A minibinder for Na+/H+ antiporter subunit E

A surface that mixes nonpolar side chains with polar groups poses a double problem: a partner must fit closely enough to displace water, yet compensate for the hydrogen bonds that the water provided. Na+/H+ antiporter subunit E, from the PVC group of bacteria, presented such a surface to a helical minibinder of 76 residues.

Target sequence: MSGAQPERSPFALRVLRSIGFIFFFLKELLVSSVRVAVDVIKPTISFQPGVIAFPLRASSDMEIMLLANVISLTPGTLSLDVSEDRKTLYIHAMYAADPEAVRAEIREGLEKRLLEAVR

Starting binder: SFHEELLKAFAELLEAMKKEKEKQIESLAKFFKEQLKEHDYEEALEIFLKKAKGINDPSVIYLAALQALEEIKKEQ

The predicted pose of the binder on its target:
Amino acid sequence: MSGAQPERSPFALRVLRSIGFIFFFLKELLVSSVRVAVDVIKPTISFQPGVIAFPLRASSDMEIMLLANVISLTPGTLSLDVSEDRKTLYIHAMYAADPEAVRAEIREGLEKRLLEAVR
Amino acid sequence: SFHEELLKAFAELLEAMKKEKEKQIESLAKFFKEQLKEHDYEEALEIFLKKAKGINDPSVIYLAALQALEEIKKEQ
């Protein structure tokens, strides 16, 4: 019966991680928004847009929806579509000169934190 | 459970923020597109940035500019 009830440590930890993710996301919005505003003032030469295929570790509808919305609200990125097999998220990124760096930042900075909070 | 309700509330908040951001982007993009039709690029951009001065989310400014430029390109 120990597994049937939320316990302070595991339940409280997931709640704290979710609150932490919310604050982390809001902080990332502020930091990223300042940089994007500077680049908009310069004509189009200052950025290298592209579409990035992001392999999803998120699997449930809730996980994918949260991640896609967080990415779309993140300045400089926009979630475009999820593949039919739900294993790939296509993302438009303003600074796509190094696609693997963008994938790593999303994977470690957003997806990992999201999954730790919801799982 | 409370955790599930917290995540659902966060998801609803994100969706509401996304919809509001989309409305702001469309409105600002329409404005910039009108200026691009009436002025050269440098003048239109200056007017656009003045209009956008009070916006706290620079991503709204960026996405509106991209949407206006893409729409102008497609109408050509």

All structures and outcomes here were predicted by computation, and none was tested experimentally. At each step, mutations were made in the best binder so far, called the parent.

Step 1. H3->Y, L49->K and Y62->L were made together. In helix 1, H3 lay against target F11, R14, V15 and V118 and hydrogen-bonded to S18 and the A117 backbone. L49, in helix 2, had no steady partner, while Y62, in helix 3, touched target M94. Taken as a set, the mutations appeared to disfavor predicted binding. No reliable bound structure emerged, and no single mutation could be blamed.

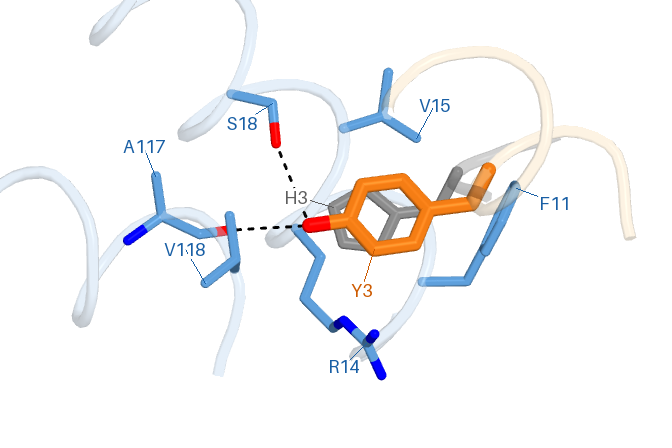
H3->Y, with the old side chain gray, the new one orange, and target F11, R14, V15, S18, A117 and V118 blue. Throughout, dashed lines are the polar contacts of just the one model drawn; the text counts only contacts that most of the models share.

Step 2. Y62->L alone replaced the ring that rested on target M94. Applied to this binder, it was predicted to be detrimental to binding. The variant could not be placed with confidence. Leucine probably lacked the reach or flat face of tyrosine, which may also have contributed to the previous result.

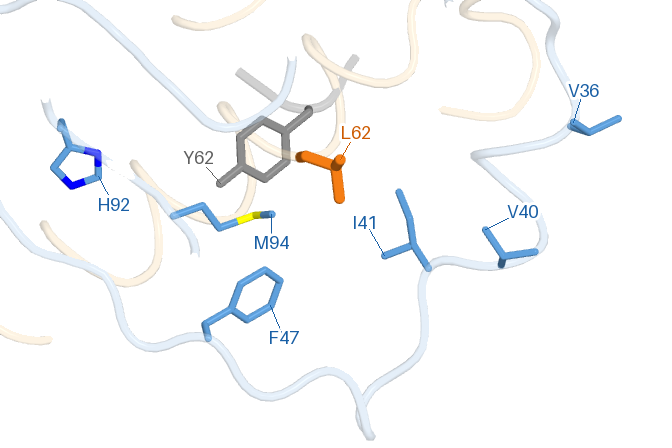
Y62->L, with target V36, V40, F47, H92 and M94.

Step 3. H3->Y was combined with L45->Y in helix 2 and L63->F in helix 3. H3 had the contacts described above, and neither leucine touched the target consistently. This form of the binder was predicted to grip the target far more tightly, and it became the parent. Y3 kept both hydrogen bonds and the packing against target F11 and R14. Y45 lay against target K42 and P43 and hydrogen-bonded to the backbone of V40 and K42, while F63 covered target G76, T77, L78 and H92. Elsewhere, binder A11, K18 and Y41 gained contacts and F2 and F10 lost some. The larger rings at 45 and 63 plausibly bridged gaps that leucine could not, although the individual contributions were not separated.

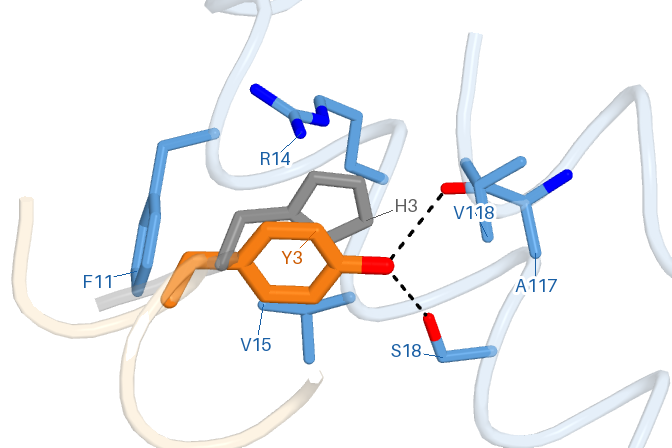
H3->Y, with target F11, R14, S18 and A117.

Step 4. E4->N, L14->K and E15->I altered helix 1, where E4 grazed target R14, L14 packed against target L73, and E15 hydrogen-bonded to target N69. In silico, the combination lowered affinity sharply. No dependable complex was obtained. Placing a charge against a leucine and removing a hydrogen-bond partner were both plausible causes.

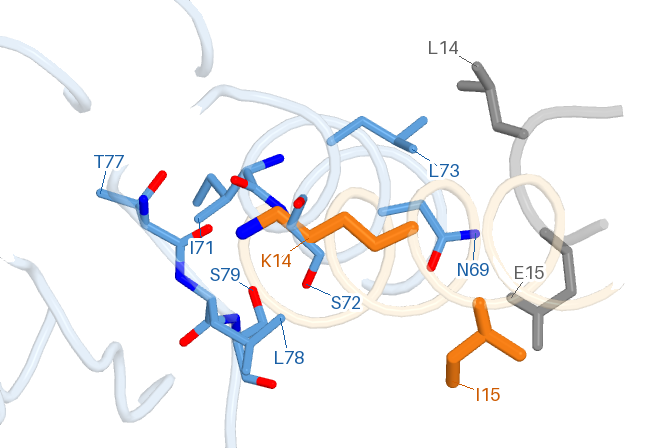
L14->K and E15->I laid onto the parent's pose, with target N69, S72 and L73.

Step 5. P58->L changed a proline at the start of helix 3 that nestled against target S33, V36 and A37. Under this mutation, modelled binding was far worse. Leucine retained only A37, and several binder contacts disappeared: Y45 with target K42, L49 with target I41, and the hydrogen bond from Y62 to target H92. The compact, rigid proline seemed to help seat both helices 2 and 3.

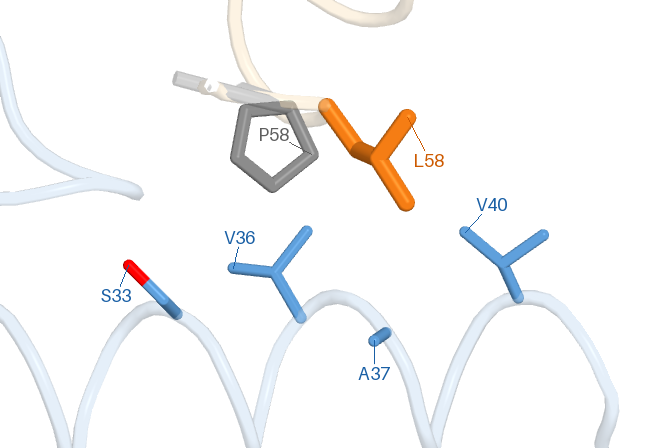
P58->L, with target S33, V36, A37 and V40.

Step 6. E15->A removed the carboxylate that hydrogen-bonded to target N69. Relative to the parent, it made the computed interaction much weaker. Alanine only brushed N69, and binder Y62 lost both its packing and its hydrogen bond with target H92. Glutamate can accept a hydrogen bond from an asparagine amide, and this link probably helped keep the binder in register.

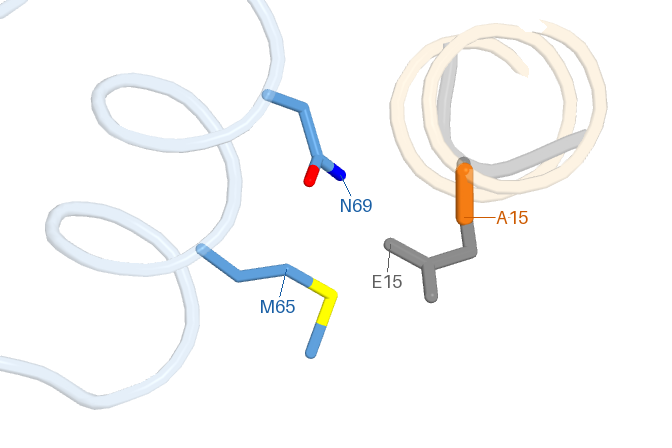
E15->A, with target M65 and N69.

Step 7. D57->N altered the loop before helix 3, where aspartate lay against target P75. Taken on its own, it appeared to disfavor predicted binding strongly. The bound arrangement became uncertain. Packing did not explain this, since the two residues are almost identical in size; the negative charge may have stabilized the start of the helix.

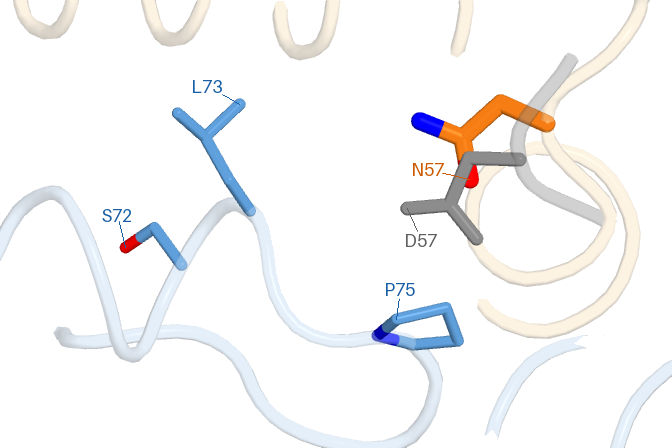
D57->N, with target S72, L73 and P75.

Step 8. F63->L restored the original residue in place of the ring covering target G76, T77, L78 and H92. Applied to this parent, it was predicted to be highly detrimental to binding. Leucine scarcely reached L78, while binder Y41 lost target P43 and Y45 lost its packing against target K42. The reversal isolated F63 as a contributor to the parent's fit, probably because its broad face spanned the target's strands.

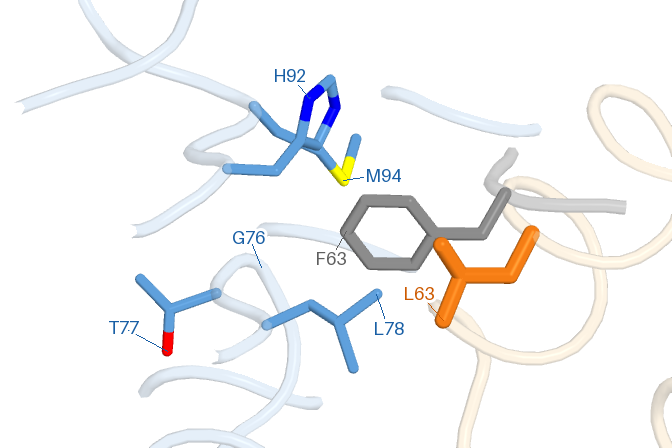
F63->L, with target G76, T77, L78 and H92.

Step 9. L7->W enlarged a helix 1 residue that touched target V118. The tryptophan form was expected to grip the target less tightly. W7 hydrogen-bonded to target S18 and packed widely, reaching F21, M62, L66, L114, A117 and V118. However, binder Y45, L49 and Y62 lost the same contacts as in step 5. The bulky indole may have shifted the binder, enriching one patch at the expense of others.

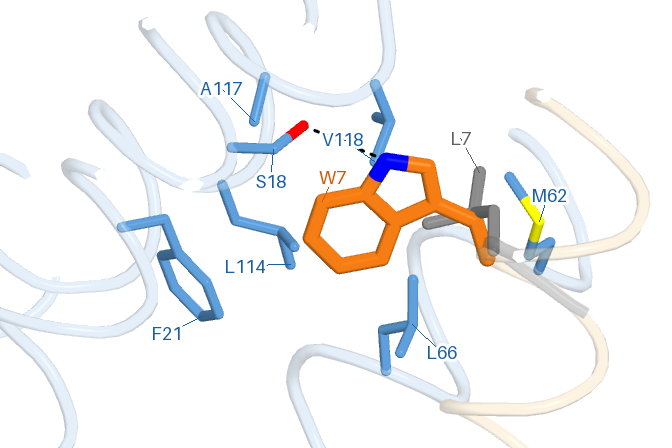
L7->W, with target S18, F21, M62, L66, L114 and V118.

Step 10. L49->I moved the branch point of a helix 2 side chain that rested on target I41. In silico, affinity fell steeply. Isoleucine made no lasting target contact, and binder Y41 lost its hold on target P43, as did Y45 its packing on target K42. With hydrophobicity nearly unchanged, shape or the lower helix propensity of isoleucine was the likely cause.

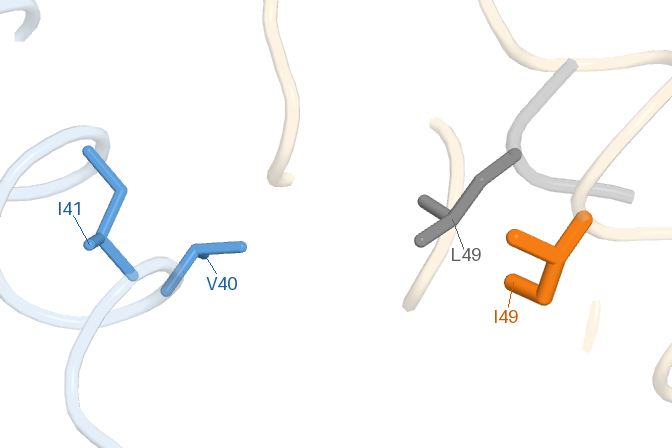
L49->I, with target V40 and I41.

Step 11. S59->L replaced a helix 3 serine that sat against target V36 and P75 and hydrogen-bonded to the G76 backbone. Under this mutation, predicted binding was much worse. No convincing complex was found. Leucine has no hydroxyl to offer the backbone and was probably too large for the space.

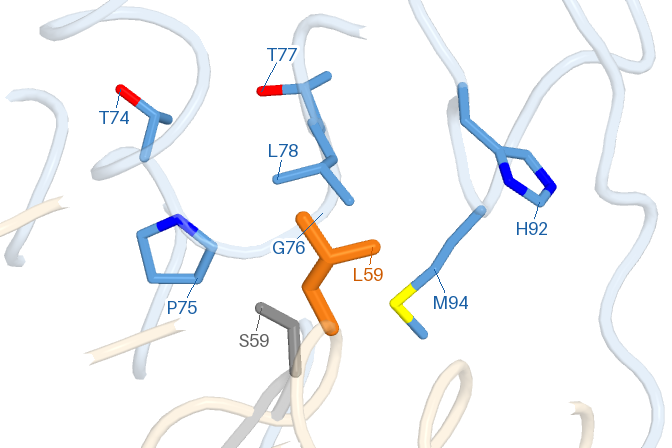
S59->L, with target T74, P75, G76 and T77.

Step 12. L14->Y, L45's replacement reversed as Y45->L, and P58->V affected all three helices. L14 touched target L73, Y45 engaged target V40, K42 and P43, and P58 met target S33, V36 and A37. Relative to the parent, the set made the computed interaction far weaker. The variant had no reliable placement. Losing the tyrosine's hydrogen bonds or the proline's fit could have been responsible, as could crowding at position 14.

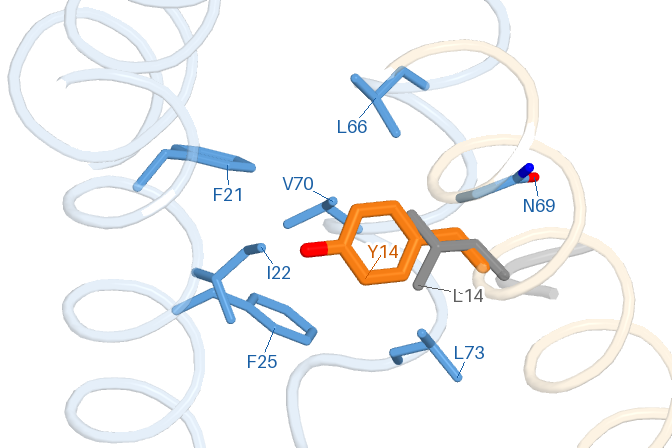
L14->Y, with target F21, F25, N69 and L73.

Step 13. K21->L, Y45->R and P58->D were introduced together. K21, in helix 1, hydrogen-bonded to the backbone of target S72, while Y45 and P58 had the contacts just described. Taken together, the mutations appeared to disfavor modelled binding heavily. The binding geometry was left unresolved. A lost hydrogen-bond donor and new charges beside largely nonpolar surface were possible reasons that could not be told apart.

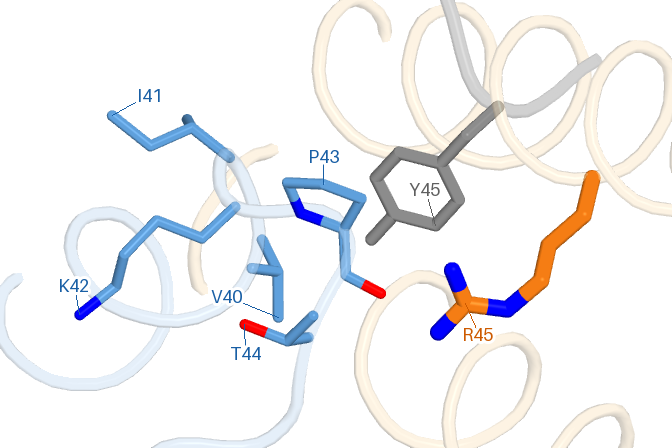
Y45->R laid onto the parent's pose, with target V40, I41, K42 and P43.

Step 14. L66->H changed a residue in the binder's third helix that only skimmed target H92. Applied to this binder, it was predicted to be beneficial for binding, and the variant became the parent. H66 packed against target H92, and binder I25 gained contact with target L78. No hydrogen bond from H66 was seen, so a closer fit between the two rings was the likelier explanation.

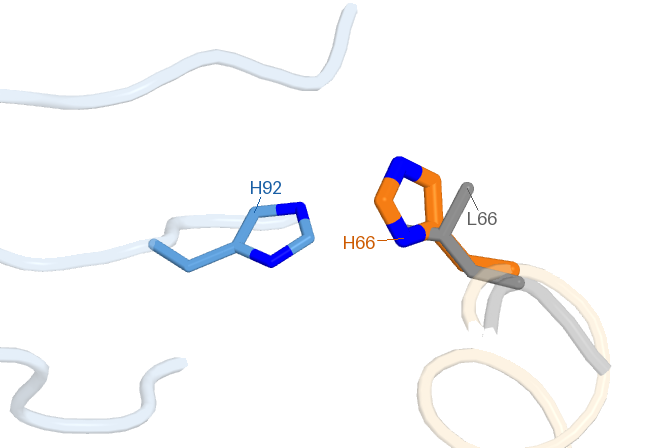
Binder L66->H, with target H92.

Step 15. Y45->F, Y62->F and F63->V removed two hydroxyls and a ring. In the new parent, Y45 hydrogen-bonded to the target V40 backbone and touched K42 and P43. Y62 lay among target F47, P49, H92 and M94, with a hydrogen bond to H92, and F63 covered target G76 to L78 and H92. This form was predicted to grip the target far less tightly. No trustworthy complex resulted. Given step 8, shrinking F63 may have sufficed, so the value of the hydroxyls remained unsettled.

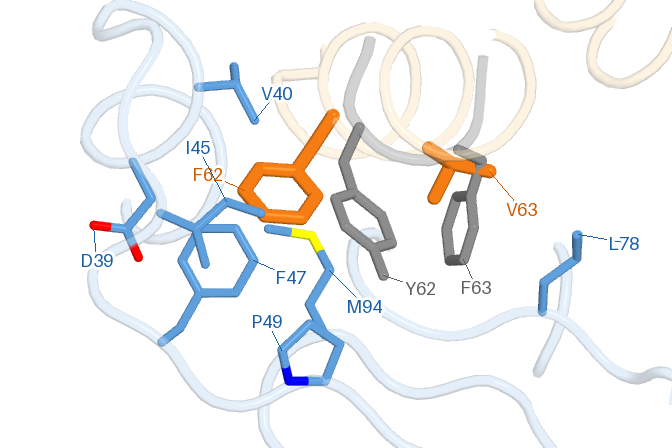
Y62->F and F63->V laid onto the parent's pose, with target F47, P49, L78 and M94.

Step 16. P58->F put an aromatic ring where proline met target S33, V36 and A37. In silico, it lowered affinity greatly. F58 lay against target V36 and V40 instead, binder Y41 lost target P43, and Y45 no longer packed against target K42. As with leucine, a larger residue here seemed to unseat helix 2, although the loss of proline's rigidity may also have mattered.

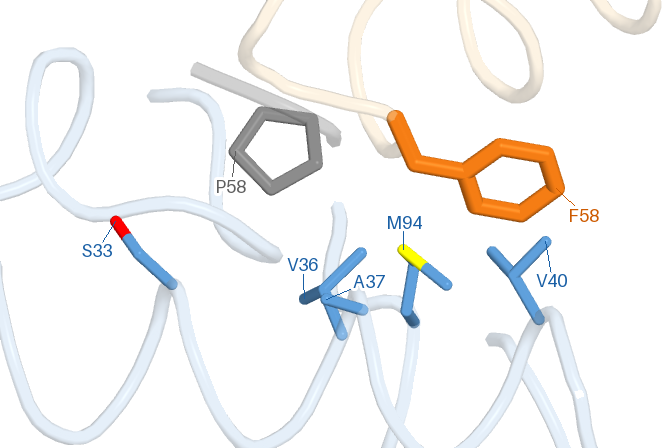
P58->F, with target S33, V36, A37 and V40.

The best design came from step 14. It carried H3->Y, L45->Y, L63->F and L66->H, had a confidently modelled interface, and was predicted to bind far better than the starting binder.

Final binder: SFYEELLKAFAELLEAMKKEKEKQIESLAKFFKEQLKEHDYEEAYEIFLKKAKGINDPSVIYFAAHQALEEIKKEQ

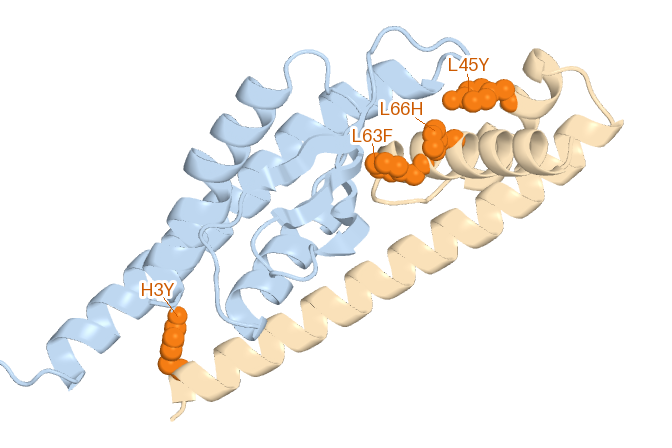
The final complex, with the target pale blue, the binder pale orange, and side chains that differ from the start as orange spheres.

The predictions favored a binder whose third helix began with compact residues and continued with rings. P58 fitted against target S33, V36 and A37, and S59 hydrogen-bonded to the target G76 backbone, with aspartate preferred to asparagine just before them. Binder Y62, F63 and H66 gathered around target H92, and each was preferred to leucine. Helix 2 offered L49 to target I41, and Y41 and Y45 to the nearby target backbone, though neither tyrosine was tested alone. Helix 1 was best served by glutamate at 15 for target N69; less certain support came from L14 against target L73 and the hydrogen bonds of Y3 and K21. The changes to avoid, by these predictions, were added bulk at binder positions 7, 58 and 59, isoleucine at 49, and loss of the carboxylates at 15 and 57 or the rings at 62 and 63.